The target is the D-alanyl carrier protein of Streptococcus pneumoniae.

Target sequence: MDIKSEVIEIIDELFMEDVSDMMDEDLFDAGVLDSMGTVELIVEIENRFDIRVPVTEFGRDDWNTANKIIAGIVELQNA

Starting antibody Fv, numbered sequentially along each chain: VH: EVKLVESGGGLVKPGGSLKLSCTASGITLSGFDISWVRQIPEKRLEWVASINQDGNTYYPDSVKGRFTISRDNVRNILYLQMSSLRSEDTALYYCARLGFIDYWGQGTLVTVSS VL: DIVMTQAAFSNPVTLGTSASISCRSTKSVVNSNGVDLLYWYLQKPGQSPQLLIYQADNRSSGVPDRFSSSGSGTDFTLRISRVEAEDVGVYYCAQSLNGLWTFGGGTKLEIK

This is the structural model for those sequences.
């Protein structure tokens, strides 16, 4: 399963939201993600992709859309 | 607001050494890959060093063995220690986050001349 | 090392028309996940570079939709529809495979 499909699945599993047609929309503004949900999302991403997500940088401006989350995972795996 | 401010540039003779600093505010430098990129005025950009959040460092062959990138996580400062400097190292040196979200400073000028 | 090649100048364009800027790499910039690690930066006169396109076809925040990028592997094109005066500057492609960055030489966009 590719990274895009896995991220869509994680968001659906955690928040019961299908983001497949809103990949560039701000997830906080859309009500999909809040402070508690961000913690849950980070933990699941770290487990699924075997990476370390910088908690202080995982927030509104850096990872606030599904496409940015995917891009961030790709870059963390490339390091 | 994210701000990166480079300092420590200046005139140095060939074979000399110089240490550049980049002070960051609005972000934590240990949280992502941070880089030094240089530019001869109105010419190409050249990446010269990166340090990742685990502290691993990366360099192109052109500077490997002569330049050392490091980070002070307490003060939130990025460094570039340059040694064995050559005239071709003359450039404006940017502190930068590269990738899907970018930040750039305004650069600090290094001139290597007799 | 992966070398990124760009022409130093674009063909001069008339305001409101389209421009294309080519970038070619000596090796594929595709990572093990099939993602093209290809970026486009714009440096306007007197400014630091700024990101336009990340990972081949994603526009950075605030970049107008008249900027688009196409291509894969080794051959990429940045297209600017309806060129405006503020688009003047030097366009750089860059790749980041294995955490080792290389930039193209830059292509200067010229207006007739």
């Amino acid at each position: 399963m590719d990274i895009k499909s896995e991220v869509i699945e994680i968001i659906d599993e955690l928040f019961m939201e299908d983001v497949s047609d809103m990949m560039d929309e701000d997830l906080f503004d859309a009500g999909v993600l809040d402070s508690m949900g961000t913690v849950e999302l980070i933990v699941e991403i770290e487990n699924r992709f075997d990476i370390r997500v910088p908690v202080t940088e995982f927030g509104r401006d850096d990872w606030n859309t599904a496409n940015k989350i995917i891009a961030g995972i790709v870059e963390l795996q490339n390091a | 607001e994210v701000k990166l401010v480079e300092s420590g540039g200046g005139l140095v003779k060939p074979g000399g050494s110089l240490k550049l600093s980049c002070t960051a505010s609005g972000i934590t430098l240990s949280g992502f890959d941070i880089s030094w990129v240089r530019q001869i005025p109105e010419k190409r950009l050249e990446w010269v060093a990166s340090i990742n959040q685990d502290g691993n460092t990366y360099y192109p062959d052109s500077v490997k063995g002569r330049f050392t990138i490091s980070r002070d996580n307490v003060r939130n400062i990025l460094y570039l220690q340059m040694s064995s400097l050559r005239s071709e190292d003359t450039a404006l040196y940017y502190c930068a986050r590269l990738g899907f979200i970018d930040y750039w400073g305004q650069g600090t000028l290094v001139t290597v001349s007799s | 090392d992966i070398v990124m090649t760009q022409a130093a100048f674009s063909n001069p364009v008339t305001l409101g028309t389209s421009a294309s800027i080519s970038c070619r790499s000596t090796k594929s910039v595709v990572n093990s996940n099939g993602v093209d690690l290809l970026y486009w930066y714009l440096q306007k006169p007197g400014q630091s570079p700024q990101l336009l396109i990340y990972q081949a076809d994603n526009r950075s925040s605030g970049v107008p939709d008249r900027f688009s990028s196409s291509g894969s592997g080794t051959d990429f094109t940045l297209r600017i529809s309806r060129v405006e005066a503020e688009d003047v500057g030097v366009y750089y492609c860059a790749q980041s495979l294995n955490g080792l960055w290389t930039f193209g030489g830059g292509t200067k966009l010229e207006i007739k």

Every structure and outcome here is computed, and none comes from a measurement.

Q: Would the light N98E variant bind the target better or worse than the starting design, the first reference?

A: Neither; predicted binding is about the same. This CDR-L3 residue hydrogen-bonds to target Asn78 through its backbone, which glutamate does just as asparagine did. Elsewhere, heavy Gln53 stops resting against target Arg52. The substitution is not kept.

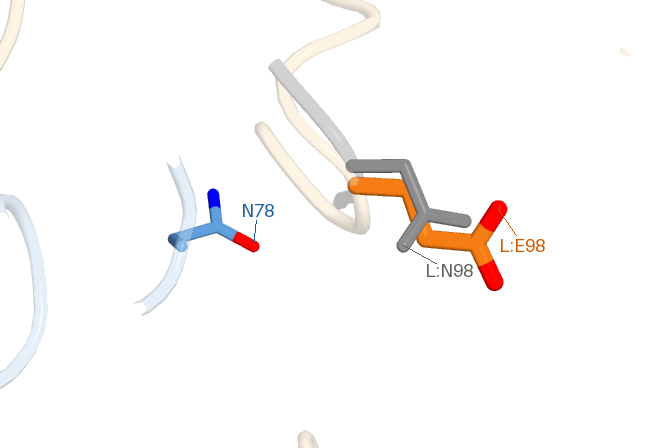
Light N98E beside target Asn78, with the old side chain gray, the new one orange and the target blue. The close-ups each come from a single predicted structure, whose polar contacts are dashed; the text goes by what most predictions agree on, which may be fewer bonds.

Q: Is binding better after light S61T, or not?

A: Not better; the prediction is essentially unchanged. Serine and threonine both carry a hydroxyl, and either hydrogen-bonds from CDR-L2 to target Lys68. The extra methyl seems to add nothing, so serine stays.

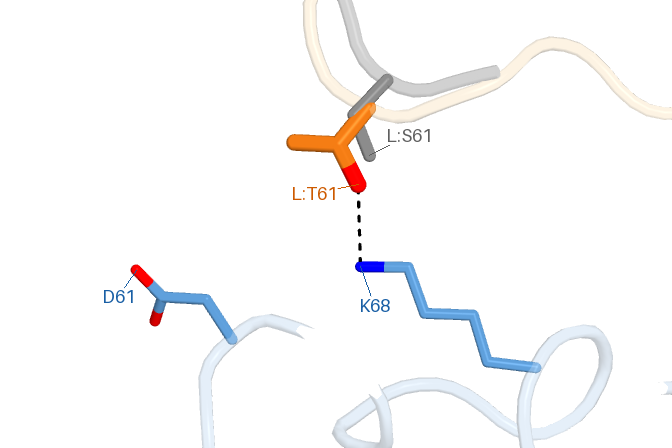
Light S61T with target Asp61 and Lys68.

Q: Is binding impaired by heavy F100V?

A: Yes, it is predicted to be impaired. In CDR-H3, heavy Phe100 lies against target Trp63, Lys68, Ala71, Gly72 and Glu75, mostly along one helix, and its backbone hydrogen-bonds to Glu75. The valine variant cannot be placed reliably on the target. Its short, branched side chain probably cannot span this surface.

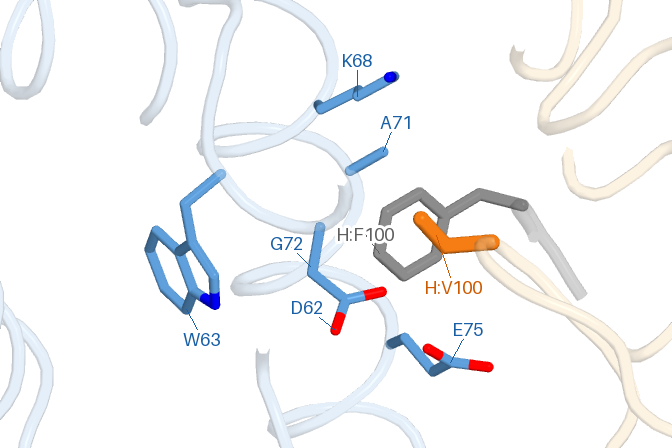
Heavy F100V with target Trp63, Lys68, Ala71, Gly72 and Glu75.

Q: Would the heavy Y58K variant bind better or worse than the reference?

A: Better, by prediction. The CDR-H2 tyrosine only grazes target Ala79, whereas lysine hydrogen-bonds to the backbone of target Asn78. A flexible, positively charged donor plausibly suits the exposed carbonyls at the end of a helix. This variant becomes the reference.

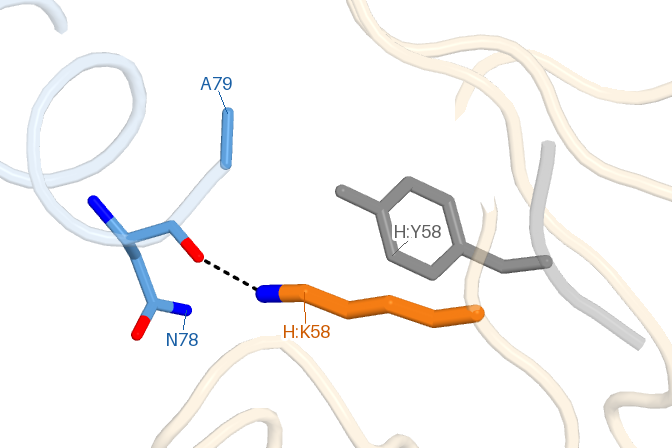
Heavy Y58K with target Asn78 and Ala79.

Q: Is binding better after light Y54D, or not?

A: Not. It's predicted to be far worse. This framework tyrosine sits against target Ala71, and with aspartate no dependable binding arrangement emerges. The likely cost is replacing a broad ring with a small charged group against a nonpolar spot.

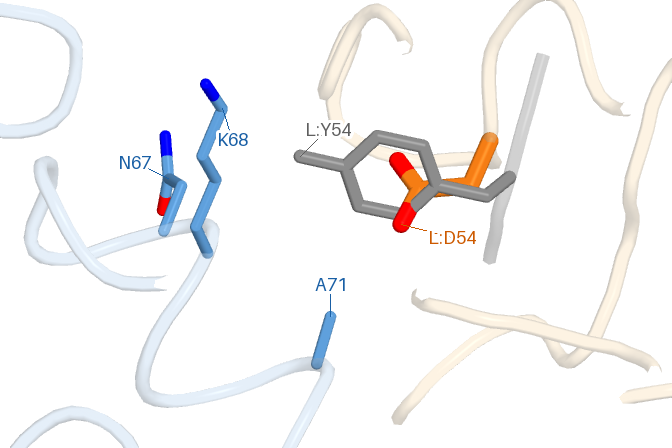
Light Y54D with target Asn67, Lys68 and Ala71.

Q: Is binding impaired by heavy G99S?

A: Yes, modelled binding is impaired. The CDR-H3 glycine hardly meets target Glu75, while serine presses against it and adds a hydrogen bond. However, light Tyr39 loses its own hydrogen bond to Glu75, which suggests that the new contact displaces a more valuable one.

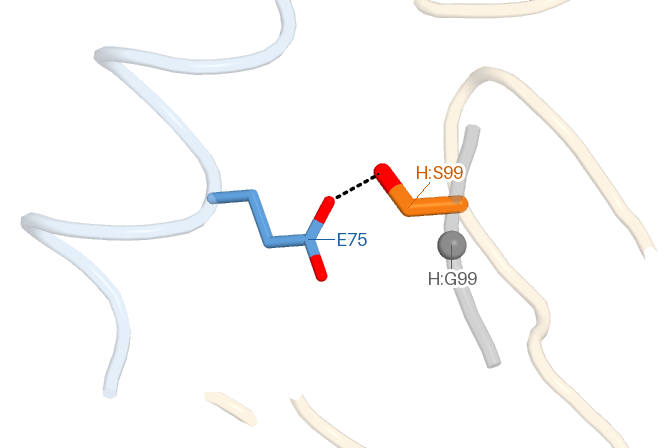
Heavy G99S with target Glu75.

Q: Would light N98E bind better or worse than the reference, now that heavy Lys58 is present?

A: Neither; the prediction is again about the same. The backbone hydrogen bond to target Asn78 persists, apparently indifferent to which of the two side chains is attached. Light Asn98 stays.

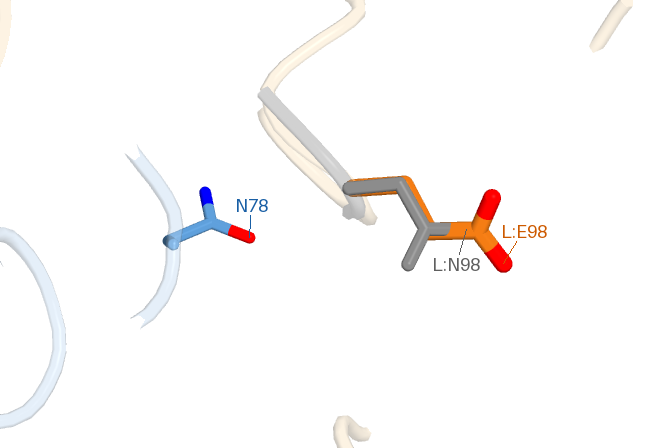
Light N98E with target Asn78.

Q: Is binding better after heavy D33E, or not?

A: Not better; computed binding hardly moves. Both acids make only glancing contact with target Ala79 from CDR-H1, so the extra methylene finds no new partner. Aspartate is retained.

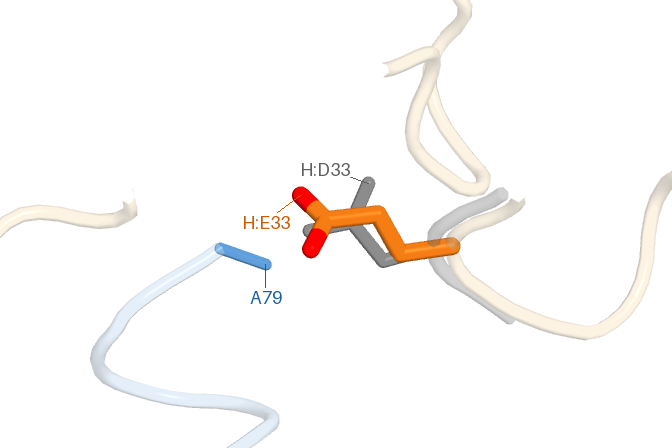
Heavy D33E with target Ala79.

Q: Is binding impaired by heavy I101N?

A: No, it's predicted to be preserved. The CDR-H3 isoleucine leans on Asp62 in a target loop, and asparagine hydrogen-bonds to it instead. That aspartate also gains a salt bridge with heavy Arg97 and contact with heavy Phe100. The cost of stripping water from polar groups may offset these gains, and the reference stands.

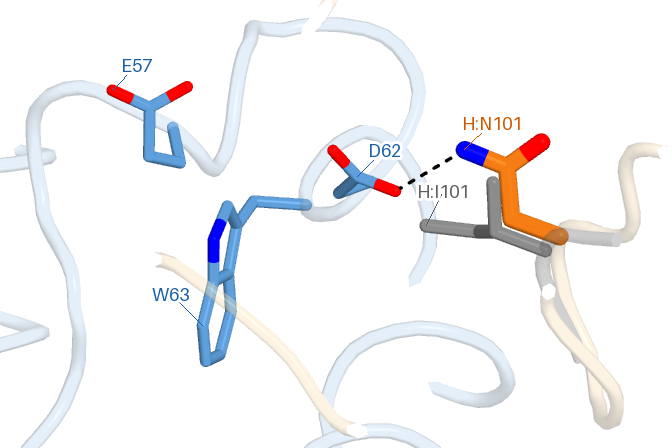
Heavy I101N with target Glu57, Asp62 and Trp63.

Q: Would the light Q55E variant bind better or worse than the reference?

A: Far worse, by prediction. In CDR-L2, light Gln55 nestles against target Ala71 and Val74 and hydrogen-bonds to the Ala71 backbone. With glutamate, the antibody's placement becomes uncertain. Though similar in shape, glutamate cannot donate to a backbone carbonyl, and nearby target Glu75 probably repels it.

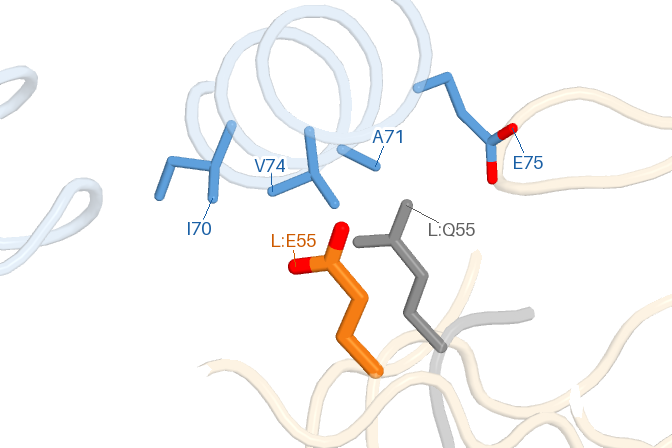
Light Q55E with target Ile70, Ala71, Val74 and Glu75.

Q: Is binding better after light N58T, or not?

A: Not. It's expected to be worse. Threonine at this CDR-L2 position settles against target Asn67, which asparagine only brushes. But light Tyr39 loses its hydrogen bond to target Glu75, and light Gln55 its contact with target Val74. These losses seem to outweigh the local gain.

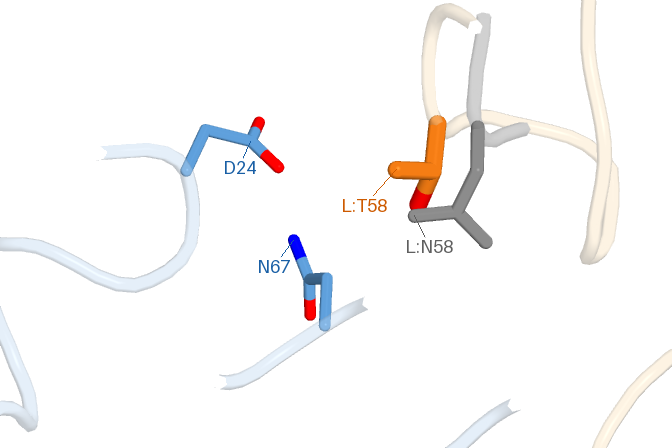
Light N58T with target Asp24 and Asn67.

Q: Is binding impaired by light Y39E?

A: Yes, severely, in the prediction. The CDR-L1 tyrosine hydrogen-bonds to target Glu75, whereas glutamate holds no lasting contact with the target. Heavy Arg97 gains a salt bridge to Glu75, but this does not rescue the variant. Losing a donor and placing one acid near another probably both hurt.

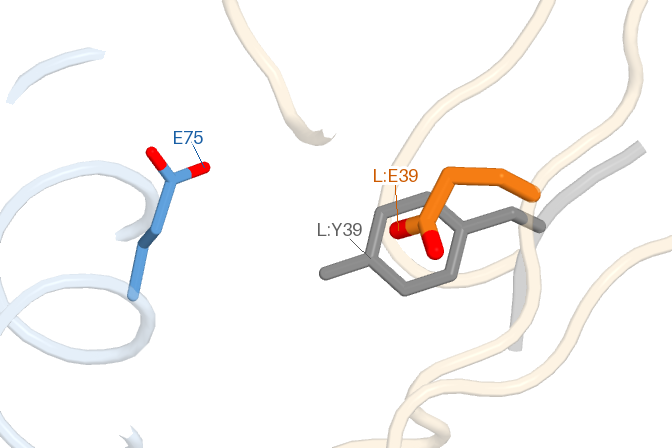
Light Y39E with target Glu75.

Q: Would the heavy F100K variant bind better or worse than the reference?

A: Far worse, as computed. The model offers no trustworthy complex, so the new contacts are unknown. Lysine has length, but it would presumably bury a charge where phenylalanine covers target Ala71 and Gly72, close to the like charge of target Lys68.

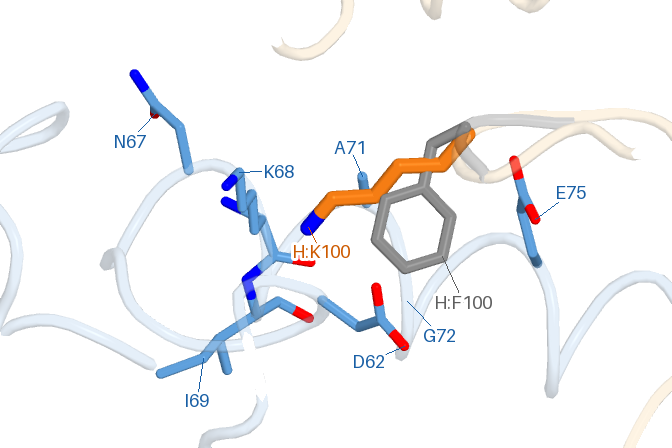
Heavy F100K laid onto the earlier design's pose, with target Lys68, Ala71, Gly72 and Glu75.

Q: Is binding better after light Y39N, or not?

A: Not. Predicted binding is worse. Tyrosine's hydrogen bond to target Glu75 disappears, asparagine finds no stable partner on the target, and heavy Arg97 again pairs with Glu75. Asparagine is probably too short to reach, while its neutrality may explain why it costs less than glutamate.

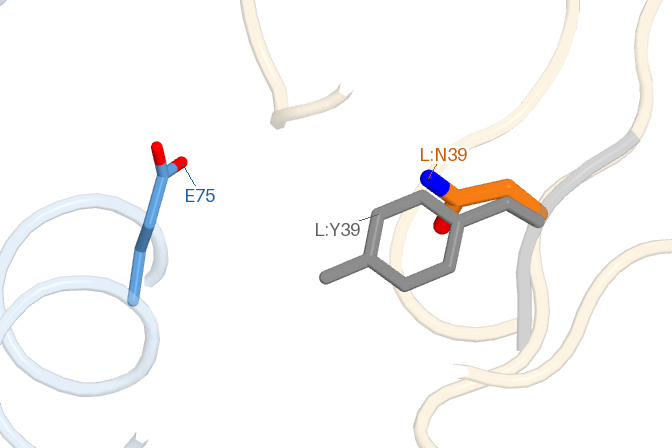
Light Y39N with target Glu75.

Q: Is binding impaired by heavy K58L?

A: Yes, computed binding is impaired. Leucine gives up lysine's hydrogen bond to the backbone of target Asn78 and makes no consistent contact in return. Together with the result for tyrosine, this suggests that the position rewards a well-placed donor more than nonpolar bulk. Lysine stays.

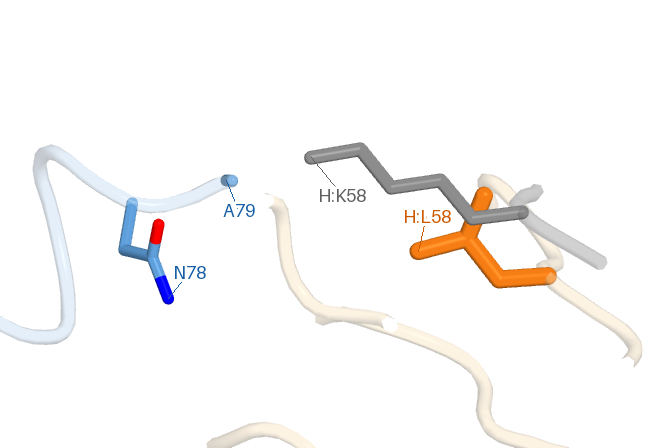
Heavy K58L with target Asn78 and Ala79.

Q: Would the heavy F100M variant bind better or worse than the reference?

A: Better, by prediction. Methionine keeps phenylalanine's contacts with target Lys68, Ala71 and Glu75, including the backbone hydrogen bond, but leaves Trp63 and Gly72. Light Tyr39 now also lies against target Glu75, light Gln55 hydrogen-bonds to it, and light Ser96 adds a hydrogen bond to target Asn78. Light Ser61 loses its bond to target Lys68. A flexible nonpolar side chain may let the helix settle more closely against the light chain. The substitution is kept.

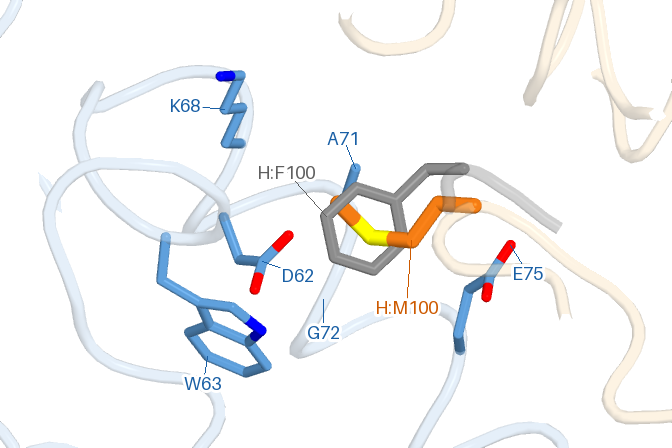
Heavy F100M with target Trp63, Lys68, Ala71, Gly72 and Glu75.

The best design overall carries heavy Y58K and heavy F100M. It is predicted to bind far better than the starting antibody, and its interface is modelled with confidence.

Final sequence: VH: EVKLVESGGGLVKPGGSLKLSCTASGITLSGFDISWVRQIPEKRLEWVASINQDGNTKYPDSVKGRFTISRDNVRNILYLQMSSLRSEDTALYYCARLGMIDYWGQGTLVTVSS VL: DIVMTQAAFSNPVTLGTSASISCRSTKSVVNSNGVDLLYWYLQKPGQSPQLLIYQADNRSSGVPDRFSSSGSGTDFTLRISRVEAEDVGVYYCAQSLNGLWTFGGGTKLEIK

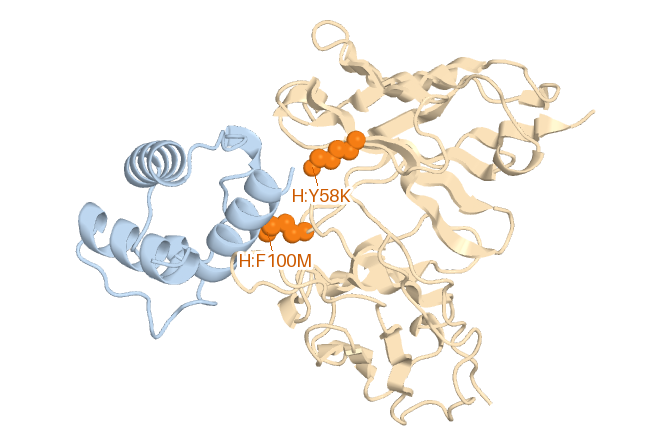
The final complex, with the target pale blue, the antibody pale orange and the side chains of heavy Y58K and F100M as orange spheres.

The predictions favor a binder that grips the target helix running from Lys68 to Asn78. Heavy position 100 needs a nonpolar side chain with reach: methionine does best, followed by phenylalanine, while short valine and charged lysine lose ground. On the light chain, the preferred residues are Tyr54 covering target Ala71, Gln55 donating to that alanine's backbone, and Tyr39 reaching target Glu75. Heavy position 58 prefers lysine near the helix end, although its hydrogen bond is not among the final design's steady contacts, so the reason remains tentative.

Around this core, light Ser96, Asn98 and Gly99 hold target Asn78 through their backbones. Heavy Asp54 and Arg97 form salt bridges with target Arg52 and Glu57, respectively, though no variant tests their worth.

The predictions argue most strongly against acids at light positions 39, 54 and 55 and lysine at heavy position 100. They also disfavor new contacts that come at the expense of the hydrogen bond between light Tyr39 and target Glu75.